The target is a bacterial core-binding (CB) domain-containing protein.

Target sequence: MLRRKHYSYRTEQAYIQWIKRYILFHNKRHPKEMGAPEIEAFLTHLAVEEHVAASTQNQALSALLFLLS

Starting antibody Fv, with VH and VL each numbered sequentially: VH: QVQLVQSGAEVKKPGSSVKVSCKASGGSSDKVDKEMSWVRQAPGQGLEWMGGIIPSKGTTNYAQKFQGRVTITADESTSTAYMELSSLRSEDTAVYYCARANVIAEQAVWGQGTTVTVSS VL: DIQMTQSPSSVSTSVGDRVTITCRASQDVIIFHAWYQQKPGKAPKLLIYDNYPLDSGVPSRFSGSGSGTDFTLTISTLQPEDFATYYCQQQIIMPITFGGGTKVDIK

Backbone model:
Amino acid sequence: MLRRKHYSYRTEQAYIQWIKRYILFHNKRHPKEMGAPEIEAFLTHLAVEEHVAASTQNQALSALLFLLS
Amino acid sequence: QVQLVQSGAEVKKPGSSVKVSCKASGGSSDKVDKEMSWVRQAPGQGLEWMGGIIPSKGTTNYAQKFQGRVTITADESTSTAYMELSSLRSEDTAVYYCARANVIAEQAVWGQGTTVTVSS
Amino acid sequence: DIQMTQSPSSVSTSVGDRVTITCRASQDVIIFHAWYQQKPGKAPKLLIYDNYPLDSGVPSRFSGSGSGTDFTLTISTLQPEDFATYYCQQQIIMPITFGGGTKVDIK
Repeated sequence: MLRRKHYSYRTEQAYIQWIKRYILFHNKRHPKEMGAPEIEAFLTHLAVEEHVAASTQNQALSALLFLLS
Repeated sequence: QVQLVQSGAEVKKPGSSVKVSCKASGGSSDKVDKEMSWVRQAPGQGLEWMGGIIPSKGTTNYAQKFQGRVTITADESTSTAYMELSSLRSEDTAVYYCARANVIAEQAVWGQGTTVTVSS
Repeated sequence: DIQMTQSPSSVSTSVGDRVTITCRASQDVIIFHAWYQQKPGKAPKLLIYDNYPLDSGVPSRFSGSGSGTDFTLTISTLQPEDFATYYCQQQIIMPITFGGGTKVDIK
């Protein structure tokens, strides 16, 4: 269980949750059909409407960039 | 634990409409955006997603096959979702399920099903 | 739409056997697929979501694997209560789609 070294496993789980939220935000459009405008819209939503901290917004961005790579 | 209770079985004539209800009740602790989906299953056949609604956002989605014939609504004050299917045909004979999940089926809870029989 | 092609459509098997069911998506679904079990006259029951996590109360003999377009449900040691029909599902894009099902019957 803890062999997953919280860092890698927790990062993976956090990325999965961010990716799900992003896809939901865009009404389940396929990520291949989305890009920078969609990412910017989602991050703006997090900042303006959900008031998430900058560090949390950076985690979300990292997850979405991983998805696109 | 959320429970989904659906309205009773219906027998309908071709060309008519049916409206099935799905009431969520019980002490659920889940607060994530909760999509209410409608899935049907014809006798001896597989599962077919019809559409869904996220009541807090008013967002609805319909499978293309049912576009123009299905209307999914929700009443948050009664915790009840509705699916109305119009212009019924014999091929619409099926069990109709409601299911509750967020966007992804992490907490899929299903109603007991509503049998709709369309016969002339 | 993403088509989910499930195989086999049926399998005859015995208690204690290892059962493997495969599902292929027509487009990449990353890891956002699920597996359901359905017994006659009953609603489907969620087994596995997001590739491999088991839903609450699902026995550890069930496991999921795969990624992208190819996914596998495995029952390591079949029990009498596992005779049922199994469905895969993708959840990444609209419309949500299911596989055609795999009926697991007693031999």

Every structure and binding outcome described here is computed rather than measured.

The first variant, VH Lys57 to Trp with VL Asp50 to Gln, is predicted to destabilize the complex severely relative to the starting parent sequence. VH Lys57 has no stable target contact, whereas VL Asp50 forms a salt bridge with target Lys20. Neutral glutamine cannot preserve that charge pair, a plausible cause, although the variant cannot be placed reliably and the tryptophan may contribute.

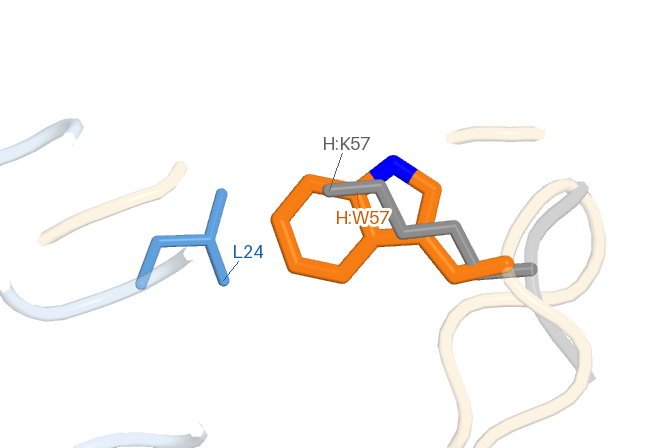
VH Lys57 to Trp is overlaid on the parent pose near target Leu24, with the old side chain gray, the new one orange and the target blue. In every panel, a dashed line is a polar contact in that particular model; the discussion ignores those that don't recur across predictions.

With VL Ile31 to Val and VL Asp50 to Trp, predicted affinity decreases sharply. No dependable binding mode emerges. Valine shortens a side chain that rests against target Ile16, and tryptophan removes the charge facing target Lys20. Both Asp50 replacements suggest that the acid matters, though neither isolates it.

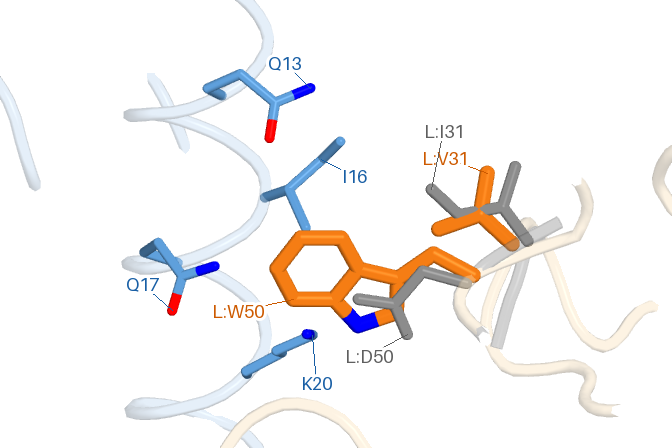
VL Asp50 to Trp and Ile31 to Val are overlaid on the parent pose beside target Gln13, Ile16, Gln17 and Lys20.

Combining VH Lys34 to Tyr, VL Pro53 to Lys and VL Ile96 to Asp is predicted to improve binding. VL Ile96 only grazes target Lys28, but aspartate complements its positive charge in a salt bridge. At the two previously unengaged positions, VL Lys53 hydrogen-bonds to target Gln13 and VH Tyr34 brushes target Leu24. Elsewhere, VH Asp33 and Ile54 gain packing against Leu24 and VL Gln91 adds a backbone hydrogen bond to Lys28, while VH Ile104 leaves target Lys20. The individual contributions are unresolved, and all three mutations enter the parent sequence.

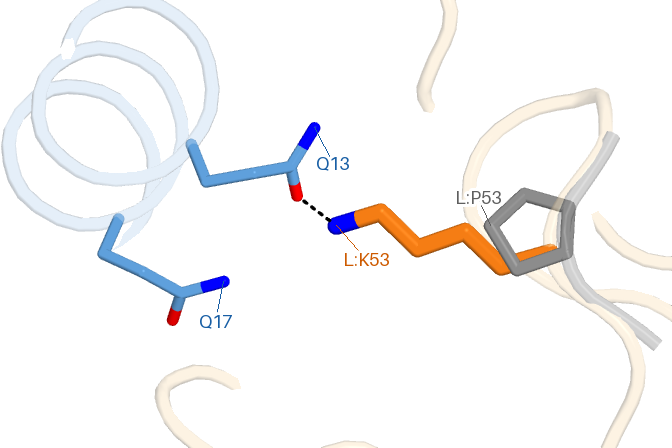
VL Pro53 to Lys is shown with target Gln13 and Gln17.

VL Met94 to Phe together with VL Asp96 to Tyr is predicted to be very harmful. Both parent residues engage target Lys28, the methionine through packing and the aspartate through charge. The variant's placement is uncertain, but tyrosine cannot maintain the salt bridge, which may explain the result.

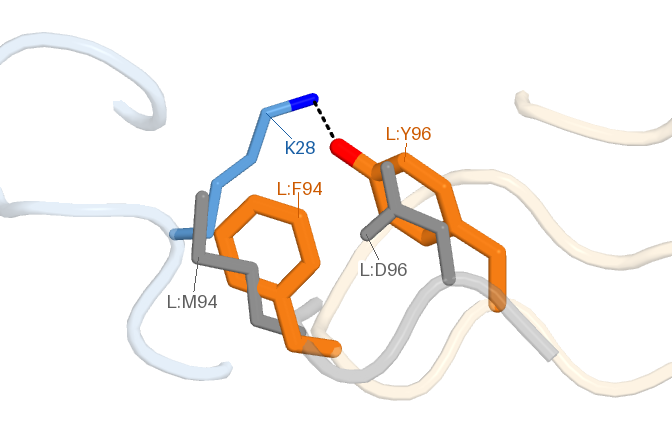
VL Met94 to Phe and Asp96 to Tyr appear beside target Lys28.

A variant carrying VH Asp33 to Leu, VL Ile93 to Asn and VL Asp96 to Tyr is predicted to impair binding greatly. In the parent sequence, these positions contact target Leu24, the target loop from Lys28 to His30, and Lys28, respectively. Without a reliable model the new contacts are unknown, but removal of the VL Asp96 charge is again a suspect.

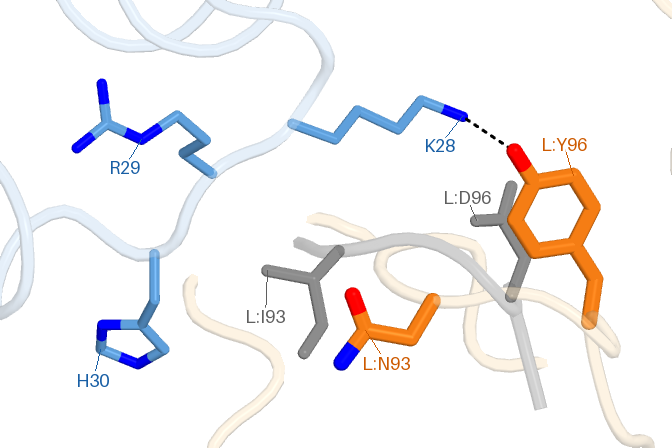
VL Ile93 to Asn and Asp96 to Tyr are shown with target Lys28, Arg29 and His30.

Mutating VH Ile104 to Leu and VL Ile30 to Gly decreases predicted affinity. The leucine retains packing against target Arg21 and adds a backbone hydrogen bond to target Gln17. Glycine gives up light contacts with target Met1, Pro31 and Leu67 and may loosen CDR-L1, making it the likelier cause.

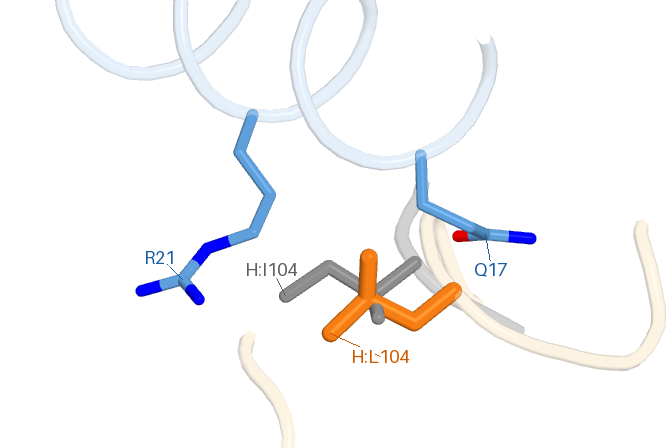
VH Ile104 to Leu appears with target Gln17 and Arg21.

VH Tyr34 to Leu is predicted to be harmless but offers no gain, so the parent sequence stays. The tyrosine's glancing contact with target Leu24 disappears, suggesting that the ring contributes little.

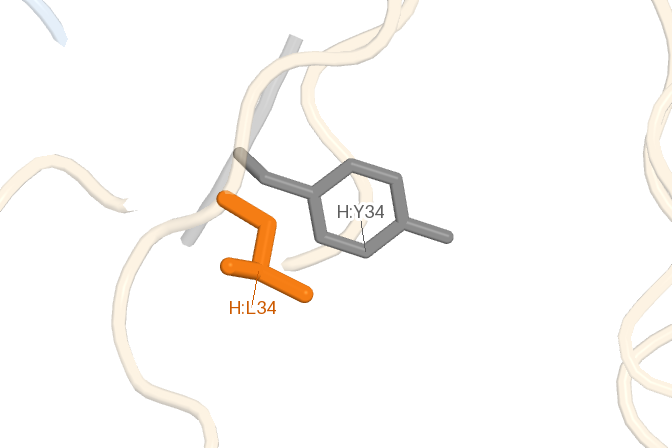
VH Tyr34 to Leu is shown with no target residue near enough to draw.

VH Thr59 to Asn leaves predicted affinity essentially unchanged and is not retained. Threonine both hydrogen-bonds to and lies against target Asn27, whereas asparagine only skims it. That interaction therefore appears dispensable.

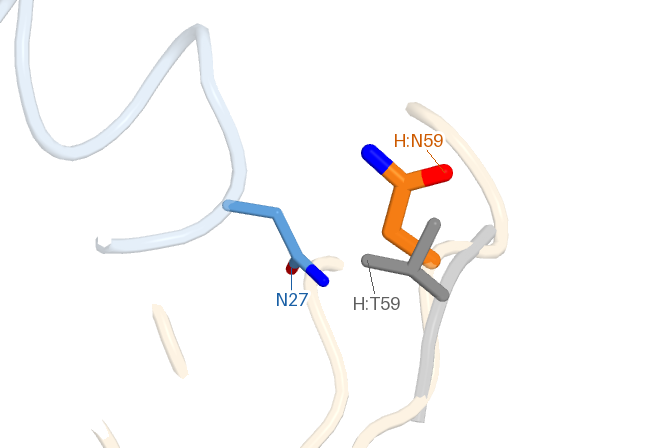
VH Thr59 to Asn is drawn beside target Asn27.

Together, VH Glu35 to Ser, VL Gln27 to Leu and VL Ile30 to Ala are predicted to destabilize the complex strongly. Serine loses the glutamate's salt bridge to target Lys28, and leucine trades a hydrogen bond to target Lys32 for a faint contact with target His30. Alanine drops the peripheral contacts of VL Ile30, as glycine does, and VH Ile104 no longer rests on target Arg21. The damage may be cumulative and cannot be assigned to one mutation.

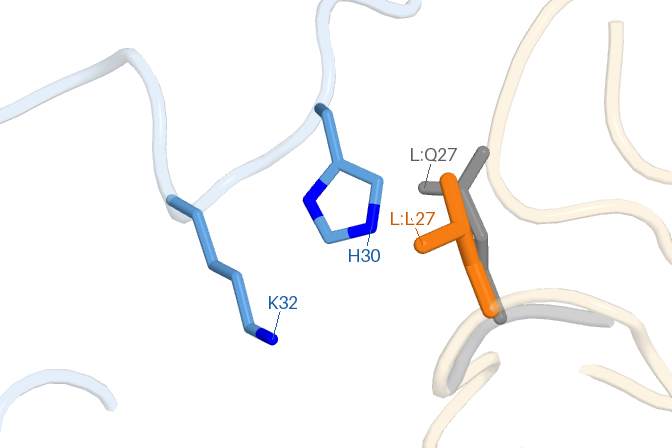
VL Gln27 to Leu is shown with target His30 and Lys32.

VH Ala105 to Met is predicted to be neutral and is not carried forward. Alanine lies at the edge of contact with target Gln17, and the longer methionine finds no lasting partner. Packing between VH Ile104 and target Arg21 also lapses, apparently at little cost.

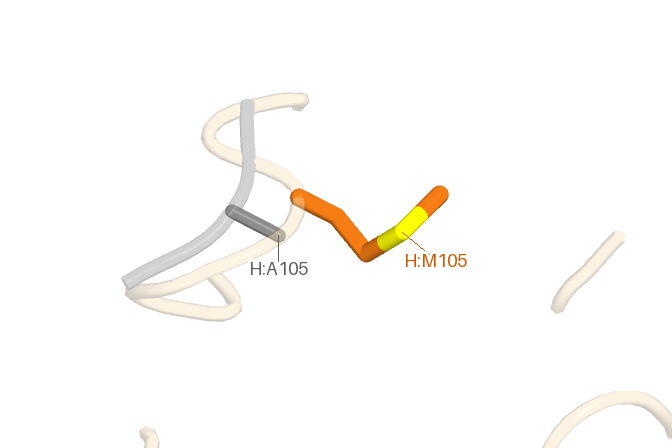
VH Ala105 to Met appears with no target residue in drawing range.

When VH Ile54 to Tyr accompanies VL Asp96 to Tyr, predicted affinity decreases steeply. The mutations replace a hydrophobic partner of target Leu24 and an acid paired with target Lys28, and the complex cannot be modelled with confidence. All three variants containing VL Tyr96 behave this way, implicating the lost charge or added bulk, although each carries other mutations.

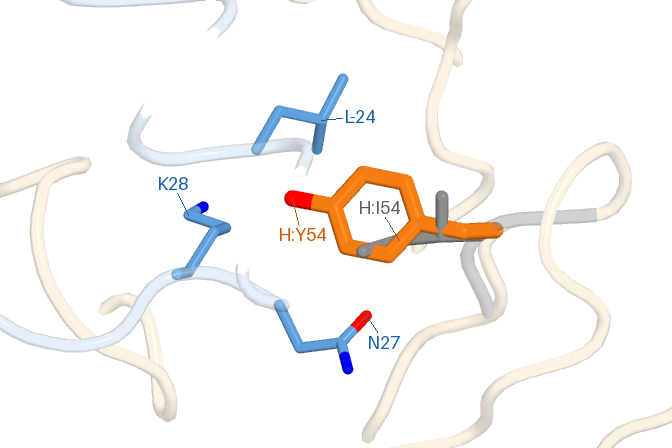
VH Ile54 to Tyr is overlaid on the parent pose near target Leu24, Asn27 and Lys28.

On its own, VL Met94 to Phe is predicted to stabilize the complex, and it joins the parent sequence. Phenylalanine keeps the methionine's packing against target Lys28 and extends it to target Asn27, probably because the flat ring covers more of this loop. The earlier loss with VL Phe94 and Tyr96 together thus points to the tyrosine.

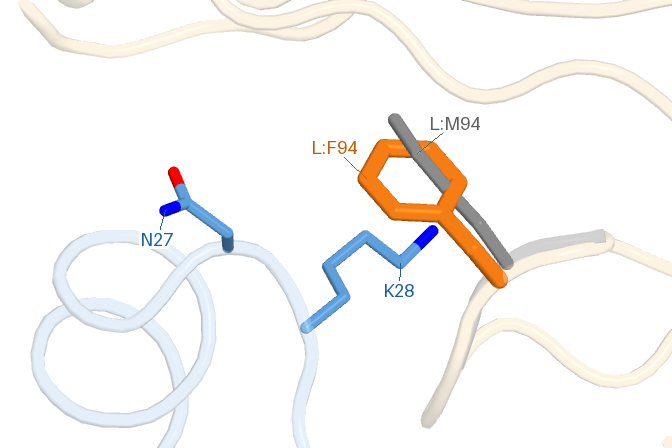
VL Met94 to Phe is shown with target Asn27 and Lys28.

Pairing VH Ile104 to Leu with VL Phe32 to Val is predicted to neither improve nor impair binding, and the parent sequence is kept. The phenylalanine spans target Ile19, Lys20 and Ile23, while the smaller valine reaches only Lys20. The leucine exchanges a marginal contact with target Gln17 for a backbone hydrogen bond to Lys20. The binder also shifts, losing VH contacts with target Leu24 and Phe25 but gaining polar ones, including a salt bridge from VH Glu106 to Lys20. These changes may offset one another.

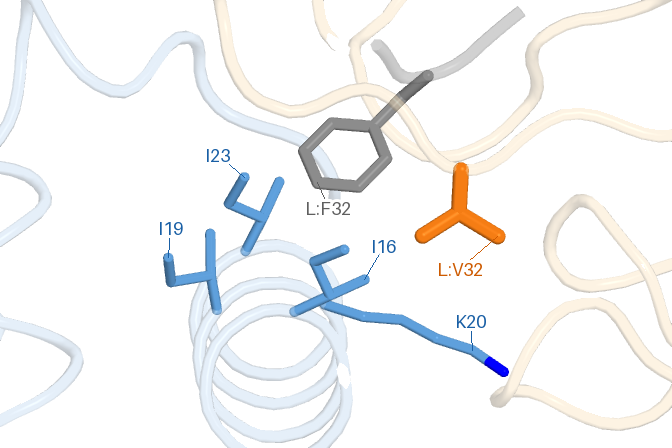
VL Phe32 to Val appears with target Ile16, Ile19, Lys20 and Ile23.

Predicted affinity holds steady with VH Ile104 to Gln, VL Gln27 to Tyr and VL Lys53 to His, none of which is adopted. The new glutamine, like isoleucine, only grazes target Gln17, while tyrosine makes fuller contact with target His30. Histidine preserves the hydrogen bond to target Gln13 and adds packing, although VL Tyr52 loses its own bond there. New salt bridges join VH Asp33 to target Arg21 and VL Asp28 to target Lys32, so the contacts do not readily explain the lack of gain.

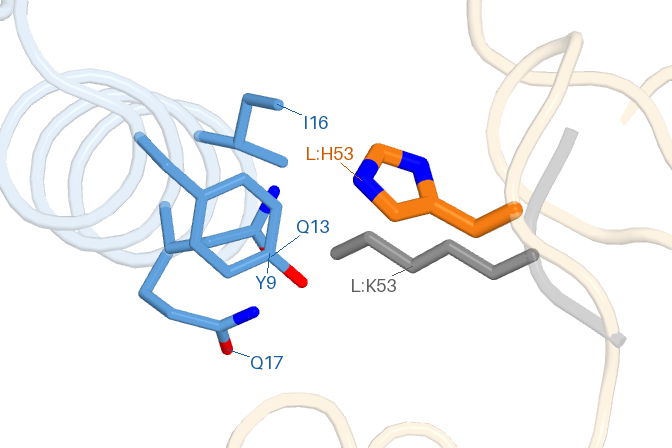
VL Lys53 to His is drawn with target Tyr9, Gln13, Ile16 and Gln17.

The single mutation VL Phe32 to Glu is predicted to impair binding. Glutamate stays against target Lys20 and forms a salt bridge with it, but abandons target Ile19 and Ile23, and nearby VL Ile92 loses target Pro31. A charge beside this hydrophobic helix face probably costs more than the bridge returns, which would also explain why nonpolar valine is tolerated in its variant.

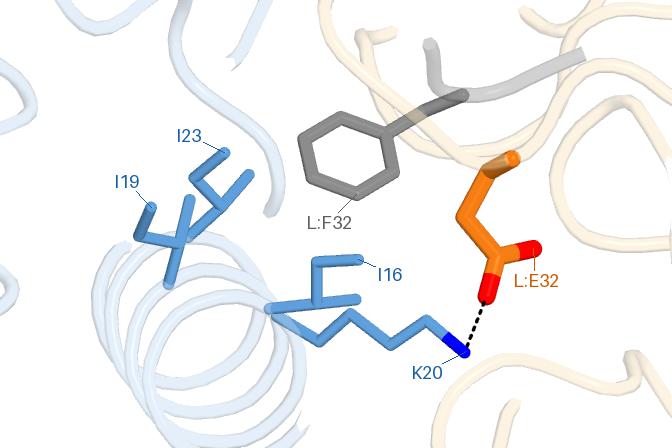
VL Phe32 to Glu is shown with target Ile16, Ile19, Lys20 and Ile23.

VL His33 to Leu combined with VL Lys53 to Leu is predicted to be helpful, and both pass into the parent sequence. VL position 33 has no persistent target contact before or after, while VL Leu53 replaces the hydrogen bond to target Gln13 with light contacts to target Tyr9 and Gln13. VH Lys57, Asn61 and Ile104 gain contacts with target Leu24, Asn27 and Gln17, respectively, while losses include the salt bridge from VH Glu35 to target Lys28. The direct contacts do not account for the gain, which may reflect an adjustment of the binder's loops.

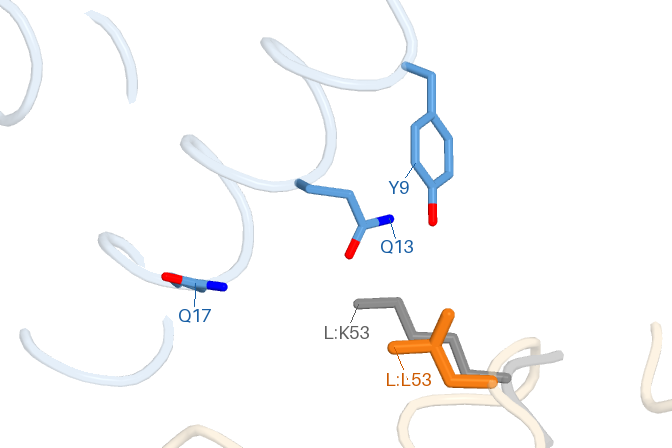
VL Lys53 to Leu appears beside target Tyr9, Gln13 and Gln17.

VL Ile92 to Leu has no clear effect on predicted affinity and is not kept. Leucine holds target His30 and Pro31 but loses target Ile23, while VL Ile93 picks up target Arg29, perhaps in compensation.

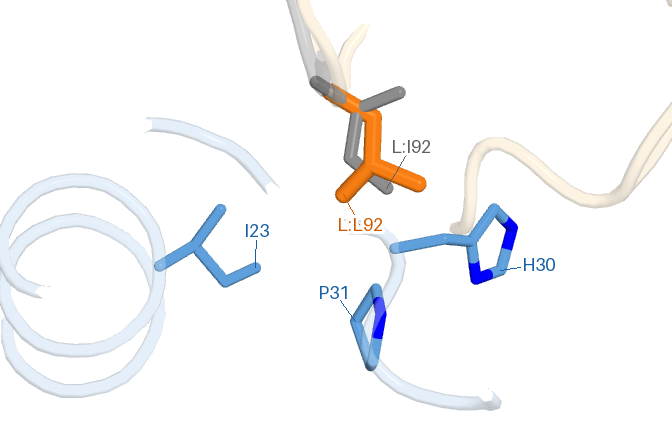
VL Ile92 to Leu is shown with target Ile23, His30 and Pro31.

The best design overall carries VH Lys34 to Tyr and, in VL, His33 to Leu, Pro53 to Leu, Met94 to Phe and Ile96 to Asp. Its interface is modelled with confidence, and its predicted affinity is far above that of the starting Fv.

Its sequence is: VH: QVQLVQSGAEVKKPGSSVKVSCKASGGSSDKVDYEMSWVRQAPGQGLEWMGGIIPSKGTTNYAQKFQGRVTITADESTSTAYMELSSLRSEDTAVYYCARANVIAEQAVWGQGTTVTVSS VL: DIQMTQSPSSVSTSVGDRVTITCRASQDVIIFLAWYQQKPGKAPKLLIYDNYLLDSGVPSRFSGSGSGTDFTLTISTLQPEDFATYYCQQQIIFPDTFGGGTKVDIK

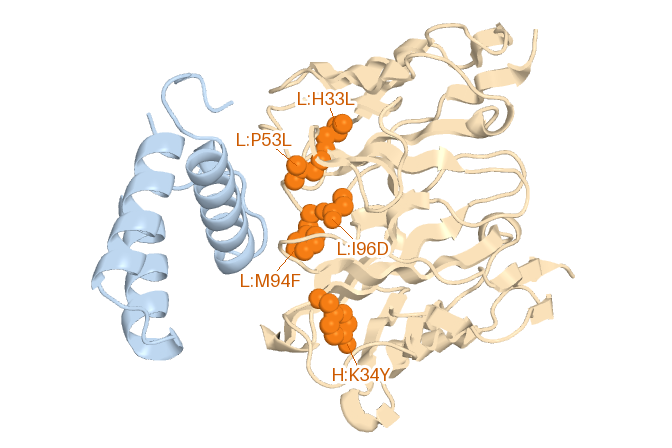
The whole final complex shows the target in pale blue and the binder in pale orange, with side chains that differ from the start as orange spheres.

The predictions favor a binder that meets two target lysines with acids: VL Asp50 at Lys20 and VL Asp96 at Lys28. Around these pairs they favor nonpolar side chains, with VL Ile31 and Phe32 on the target helix at Ile16, Ile19 and Lys20, and VH Ile54 and Val103 at target Leu24. The target stretch from Asn27 to Pro31 suits aliphatic residues at VL positions 92 and 93 and an aromatic ring at 94, supported by hydrogen bonds from VH Asn61 and the backbone of VL Asp28 and Gln91. Leucines at VL positions 33 and 53 are favored as a pair, while VH positions 34, 59 and 105 tolerate the replacements tried.

The predictions disfavor tyrosine at VL position 96 and glutamate at VL position 32, even though the latter adds a salt bridge. On the weaker evidence of combined mutations, they also argue against removing the acid at VL position 50 or trimming VL Ile30.